The only tryptophan of the transcription modulator YdgT lies near the end of its chain, in a largely helical binding site that it shares with tyrosines, isoleucines and several acidic residues. A 92-residue minibinder was varied against this site. All structures were modeled, and each effect on binding came from computation rather than experiment.

The target sequence was: MTALDYLLKFRKVNNLDSLEKLYDHLNYSLTDDNDIINMYRAADHRRAELVSGGRLYDMGRVPKSVWRYVM

The starting binder was: SKLQRLAKALLKKLDKIKKRANKKEKKFISKIQVNIKKKAKVGNVEKFIKLLNILVLHAKERIEIMGLSKHSTKLVNEVISALEEVIAELKQ

Modelled complex:
Amino acid sequence: MTALDYLLKFRKVNNLDSLEKLYDHLNYSLTDDNDIINMYRAADHRRAELVSGGRLYDMGRVPKSVWRYVM
Amino acid sequence: SKLQRLAKALLKKLDKIKKRANKKEKKFISKIQVNIKKKAKVGNVEKFIKLLNILVLHAKERIEIMGLSKHSTKLVNEVISALEEVIAELKQ
């Protein structure tokens, strides 16, 4: 699965608590290296969307000014 | 086992780094620790090294993308170094 595929899964939840539960589940169940890193990339992207009031960004298009609120 | 001892030492080192961390940095390190604990229980060295390499790659990407403060960058680099040390010891 691509990072976009995982992002679409994460967009079905609308708050950080639900996102972290889904992240923990996928992190425990996934075994393929590419799936795992793509899931991590998508989770960070979705965290950025959720801390921006739910604003949606295309993959790789999160502004640097938003990222400082994620970490 | 060697894996279990190295995982325990790694978690303890991450606890020390976490003491100097702010709330968001603590959360980041805690998620890494959860992953390490879960994969250490599996007991497979190859899968554990695989996890650590993925954690290193992701942490390096965070530094490049997120515009972290000088303090946060230093903390994340300390986490990376701790992970890489364990990878090296397990590959011997």
């Amino acid at each position: 699965m691509t990072a976009l595929d995982y992002l679409l899964k994460f967009r079905k939840v609308n708050n950080l608590d639900s996102l972290e539960k889904l992240y923990d589940h996928l992190n425990y169940s996934l075994t393929d290296d590419n799936d795992i890193i793509n899931m991590y990339r998508a989770a960070d992207h979705r965290r950025a969307e959720l801390v921006s009031g739910g604003r949606l960004y295309d993959m790789g298009r999160v502004p640097k000014s938003v990222w400082r609120y994620v970490m | 086992s060697k894996l279990q001892r190295l995982a325990k030492a790694l978690l303890k080192k991450l606890d020390k780094i976490k003491k100097r961390a702010n709330k968001k940095e603590k959360k980041f390190i805690s998620k890494i620790q959860v992953n390490i604990k879960k994969k250490a229980k599996v007991g497979n060295v190859e899968k554990f090294i695989k996890l650590l390499n993925i954690l290193v790659l992701h942490a390096k990407e965070r530094i490049e993308i997120m515009g972290l403060s000088k303090h946060s960058t230093k903390l994340v680099n300390e986490v990376i170094s701790a992970l890489e040390e364990v990878i090296a010891e397990l590959k011997q």

The first candidate carried K24->Y/R62->M. In binder helix 2, K24 had hydrogen-bonded to the target's Y69 backbone and touched its M71; in helix 3, R62 had paired with target D44, close to the like-charged R47. The result was predicted to bind about equally well and was not kept. Both replacements rested against target M71, so nonpolar contact may have offset the lost polar bonds.

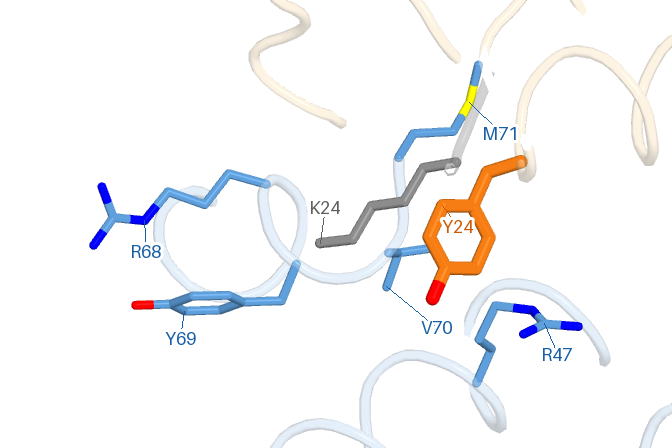
K24->Y beside target Y69 and M71, with the old side chain gray, the new one orange and target residues blue. These views use one predicted model apiece and draw its polar contacts as dashes; some don't hold up in repeat predictions, and the text doesn't count them.

K50->N/E61->D changed two helix 3 residues, one grazing target D33 and the other salt-bridged to target R41. Predicted binding went up, making this the best design so far. N50 and D61 made the same contacts as their predecessors, which left the gain unexplained.

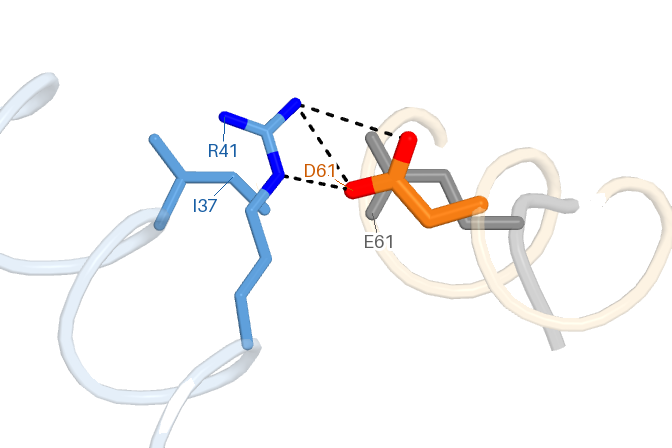
E61->D beside target I37 and R41.

In F28->L/L57->F/R62->P/M66->E, binder L57 had touched target I37, while the other three had met target M71, with R62 and M66 also reaching its D44. Modeling suggested a large loss of affinity, and no reliable pose emerged. Proline may have disrupted helix 3, or glutamate been repelled by target D44, but neither was tested alone.

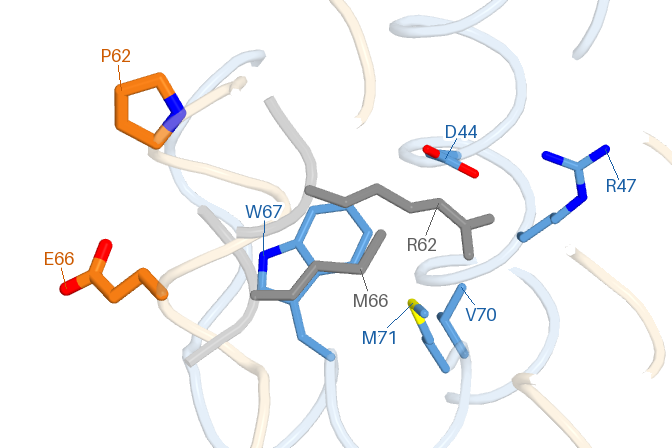
M66->E and R62->P, laid onto the earlier pose, near target D44, W67 and M71.

H58->Y replaced a helix 3 histidine that lay against target Y40 and hydrogen-bonded to target D44. The change greatly decreased computed affinity. Tyrosine kept both partners, but binder I54 lost contact with target I36 and Y40, suggesting that the larger ring disturbed neighboring packing.

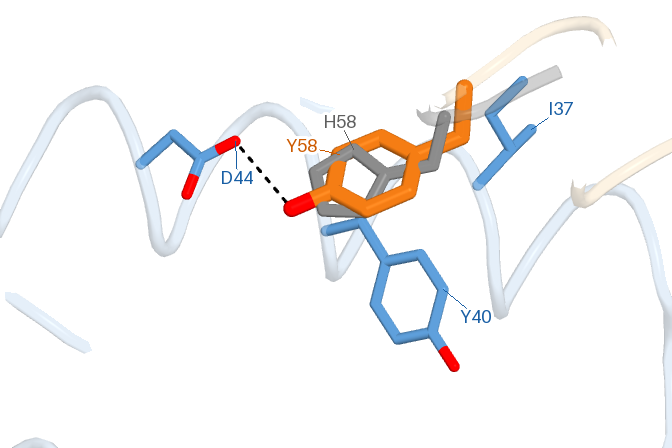
H58->Y beside target I37, Y40 and D44.

N35->W altered a helix 2 asparagine hydrogen-bonded to target N27. The prediction was for a much worse binder. Tryptophan leaned on N27 without that bond, and binder H58 lost its bond to target D44. A bulky ring probably fitted this polar spot poorly.

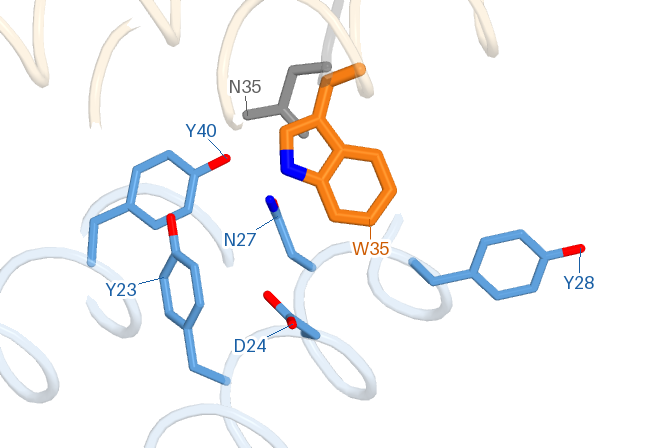
N35->W beside target Y23, N27, Y28 and Y40.

M66->V shortened a helix 3 side chain nestled against target D44, W67 and M71. Modeled binding fell sharply. Valine touched only target K64, and binder H58 again lost its hydrogen bond. A short, branched residue apparently could not match the flexible reach of methionine.

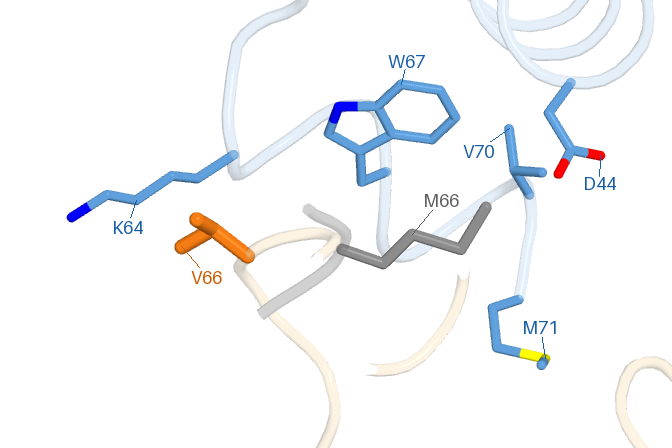
M66->V beside target D44, K64, W67 and M71.

F28->W/D61->N/R62->P/M66->I changed three residues bordering target M71, along with the aspartate paired with target R41. According to the model, the binder lost much of its affinity and could not be placed with confidence. Proline within a helix was again a plausible cause, though the other mutations could have contributed.

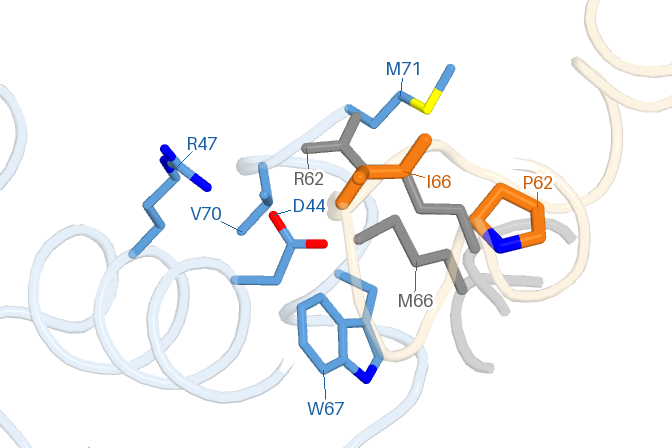
M66->I and R62->P, laid onto the earlier pose, near target D44, W67 and M71.

K31->A removed a helix 2 lysine that, in the best design so far, paired with target E20 but sat near target R47. The change greatly increased predicted affinity and was carried forward. Alanine settled against target Y23, its backbone bonding to target N27, while binder K27 engaged the target's E20, D24 and Y23. The small side chain probably let the helix fit more closely and relieved charge repulsion.

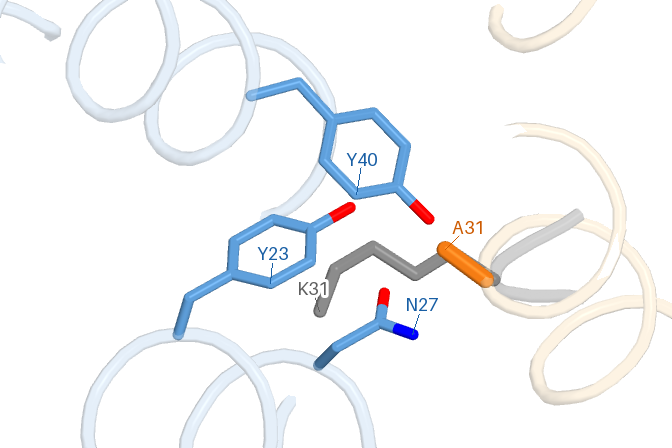
K31->A near target Y23, N27 and Y40, with the old binder laid onto the new pose.

Of the residues changed in E25->Q/N35->H/E64->K/V76->I, only N35 had been firmly engaged, bonding to target N27 and Y40; E25 and V76 had brushed target M71. This was probably a neutral change in modeled binding, and it was not adopted. Histidine still bonded to target N27 and also touched its I36, suggesting that a compact polar ring was acceptable here.

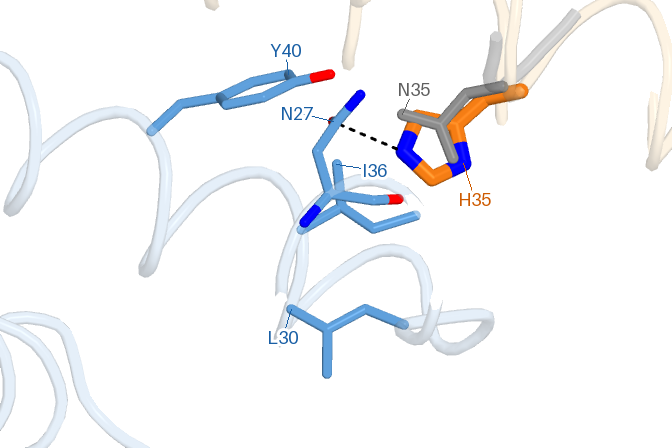
N35->H beside target N27, I36 and Y40.

I32->K introduced a charge in helix 2 where isoleucine had scarcely reached target Y40. Predicted binding stayed put, as did the best design so far. Lysine made equally little contact, consistent with a peripheral position.

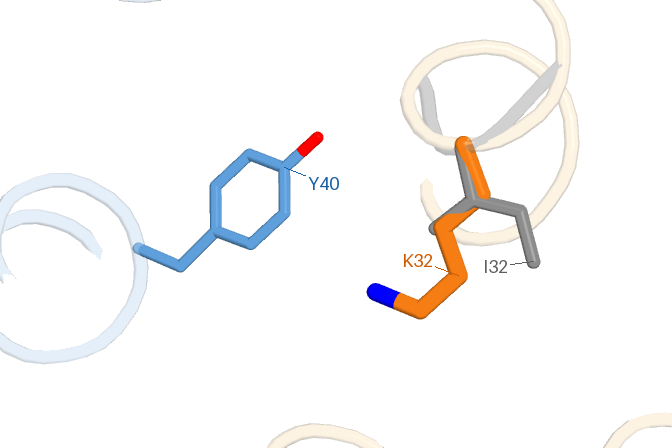
I32->K beside target Y40.

R62->V removed the arginine that paired with target D44 and lay by its R47 and M71. Modeling suggested that the binder retained its affinity, and the candidate was set aside. Valine kept only the M71 contact. The salt bridge thus seemed dispensable, perhaps because repulsion from R47 had canceled its benefit.

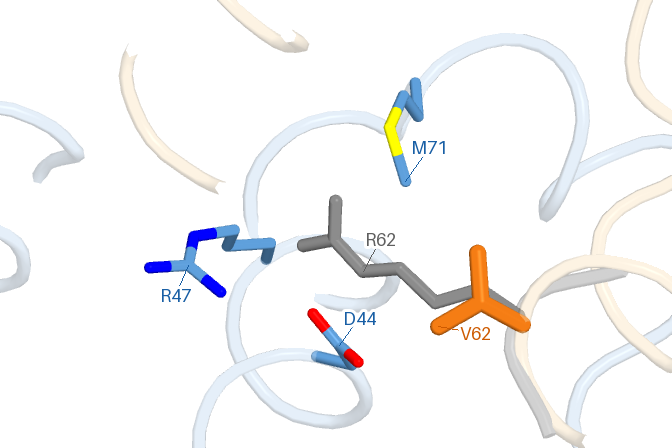
R62->V beside target D44, R47 and M71.

In L51->H/H58->I, the leucine's backbone had bonded to target D33, and the histidine had lain across target I37 and Y40. Together the mutations strongly decreased computed affinity. H51 still bonded to D33 and I58 kept both packing partners, so the contacts did not explain the loss.

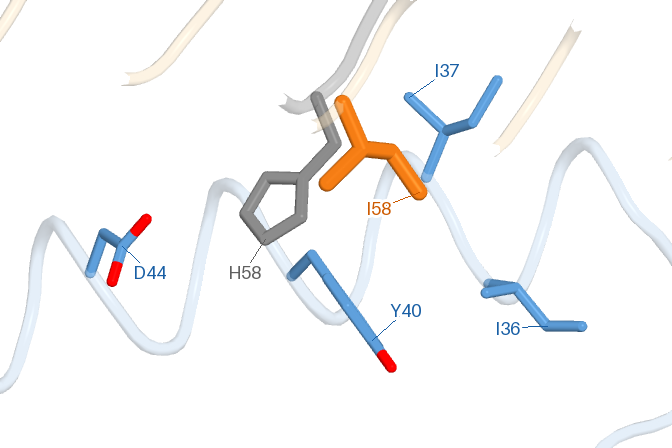
H58->I beside target I37, Y40 and D44.

L75->I altered a helix 4 residue with no consistent target contact. The candidate was expected to bind much as before and was not retained. Isoleucine likewise stayed off the interface, although binder N50 gained a hydrogen bond to target D33.

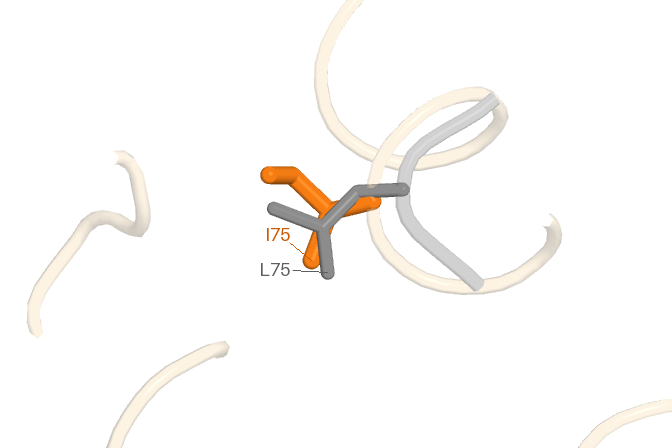
L75->I, with no target residue near enough to be drawn.

K39->E/L57->E replaced a helix 2 lysine bound to target D33 and the T31 backbone, and a helix 3 leucine resting on target I37. Computed binding held level, and neither mutation was kept. E39 disengaged, whereas E57 preserved the I37 contact and added a salt bridge to target R41, so a loss and a gain may have balanced.

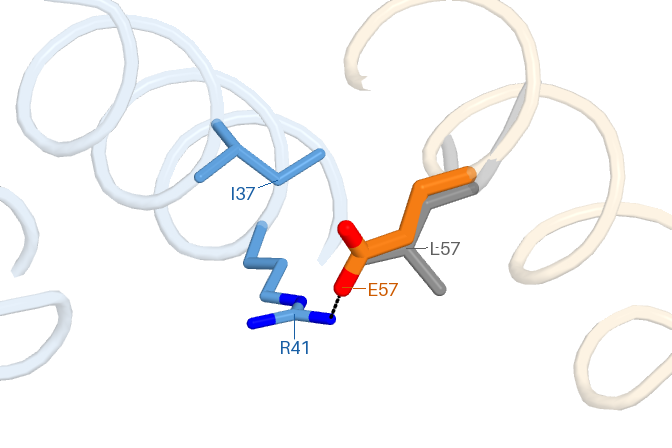
L57->E beside target I37 and R41.

N35->Y exchanged the asparagine bonded to target N27 and Y40 for an aromatic residue. Modeling indicated a steep drop in affinity. Tyrosine bonded to the target backbone at L26 and N27 and pressed against its I36 and Y40, but binder K38 and L51 lost hydrogen bonds. As with tryptophan, bulk seemed the likely difficulty.

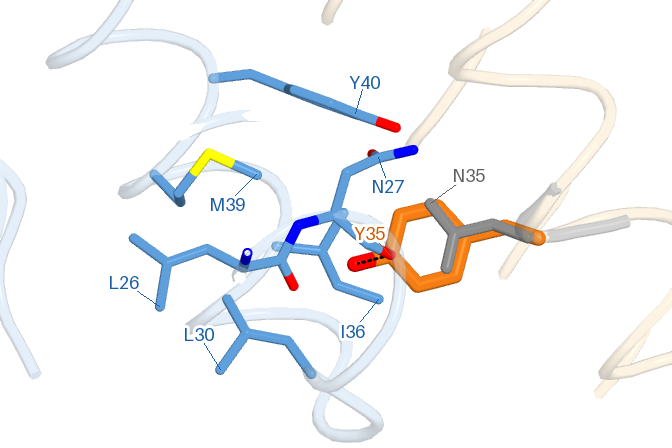
N35->Y beside target L26, N27, I36 and Y40.

I32->K/I54->V/D61->E/R62->V combined two earlier mutations with changes to I54, which had touched target D33, I36 and I37, and D61, the partner of target R41. The combination increased predicted affinity and became the best design so far. V54 kept target D33 and I37, E61 kept the salt bridge, binder N50 and L51 gained contacts with D33, and the binder's A31 backbone bonded to target Y40. The helices may have seated better, but no single mutation could be credited.

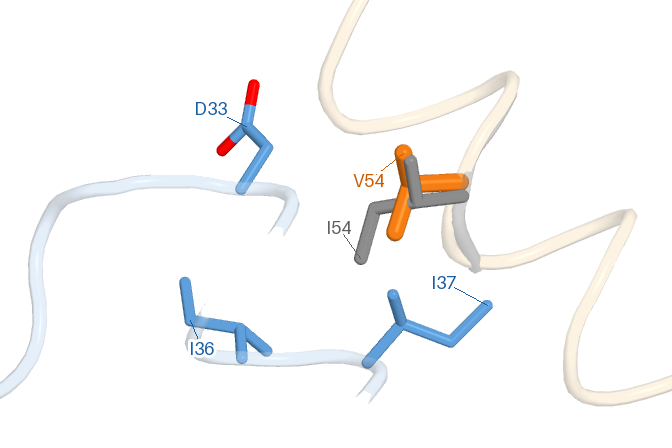
I54->V beside target D33, I36 and I37.

In A31->S/K32->Y/Q33->E/I65->K, A31 had rested on target Y23 and I65 on target W67, while the other two had little or no contact. The predicted effect was roughly neutral, and the candidate was not adopted. S31 bonded to target Y23, Y32 met target Y40, and K65 paired with target D44. The new polar bonds may only have repaid the cost of shedding water.

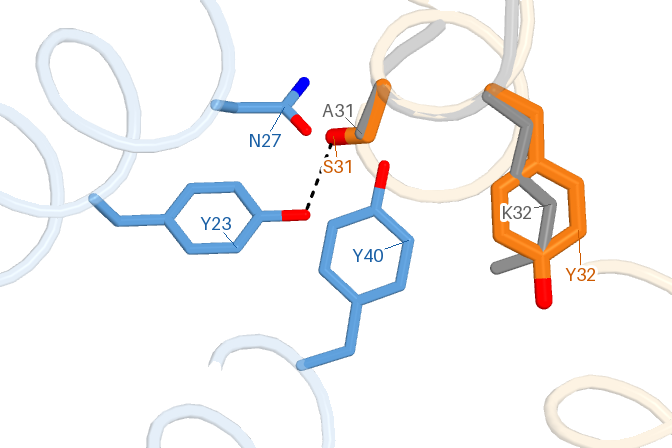
A31->S and K32->Y beside target Y23, N27 and Y40.

K27->E/K38->F/H58->K/L68->M changed the binder's respective partners for target E20 and D24, the Y28 and L30 backbone, the I37, Y40 and D44 patch, and M71. Predicted binding dropped steeply, with no dependable pose. Placing glutamate opposite two acidic residues was one plausible cause among several.

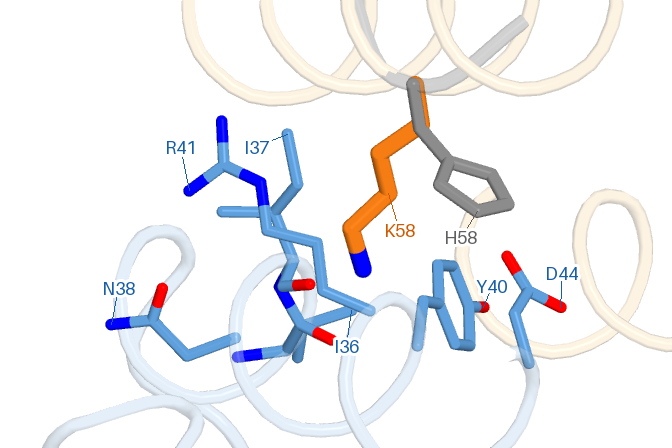
H58->K, laid onto the earlier pose, near target I37, Y40 and D44.

In L57->V/E64->M, the leucine had touched target I37, and the glutamate's backbone had bonded to target K64. Modeling suggested that affinity was retained, and the best design so far stood. Valine still reached I37, which apparently sufficed, while methionine made no lasting contact.

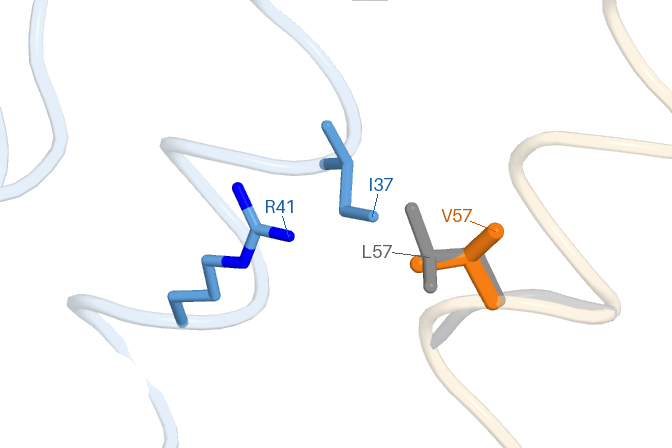
L57->V beside target I37 and R41.

The best design overall carried K31->A/I32->K/K50->N/I54->V/R62->V, with position 61 back at glutamate. It had a confidently modeled interface and was predicted to bind far better than the start.

Its sequence was: SKLQRLAKALLKKLDKIKKRANKKEKKFISAKQVNIKKKAKVGNVEKFINLLNVLVLHAKEVIEIMGLSKHSTKLVNEVISALEEVIAELKQ

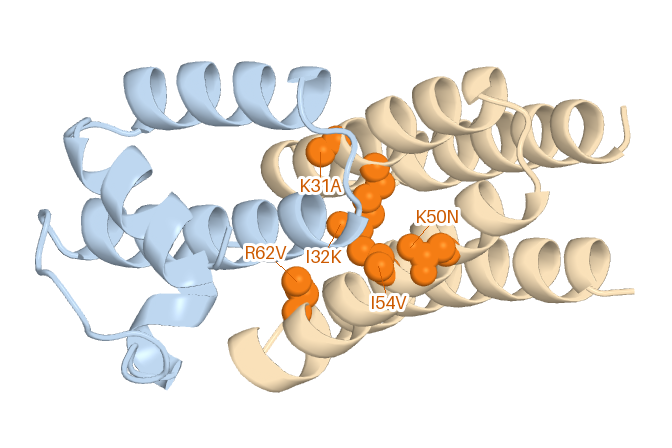
The whole final complex, with the target pale blue, the binder pale orange and side chains differing from the start as orange spheres.

The predictions favored an interface carried by binder helices 2 and 3. On helix 2, they preferred a small residue at 31 against target Y23 and a compact hydrogen-bonding residue at 35 against target N27. Flanking lysines reached the target's acidic residues from 27 and 39 and its backbone from 38, though their individual worth was not isolated. On helix 3, the predictions favored histidine at 58 over target Y40 and D44, and the long, flexible methionine at 66 against target W67. These were accompanied by modest aliphatic residues at 54 and 57 on target I37, either acidic residue at 61 for target R41, and nonpolar residues at 28, 62 and 68 around target M71.

The predictions disfavored lysine at binder position 31, large aromatics at 35, tyrosine at 58 and valine at 66. Proline at 62, other replacements at 58 and 66, and glutamate at 27 also appeared worth avoiding, although each was seen only alongside other mutations.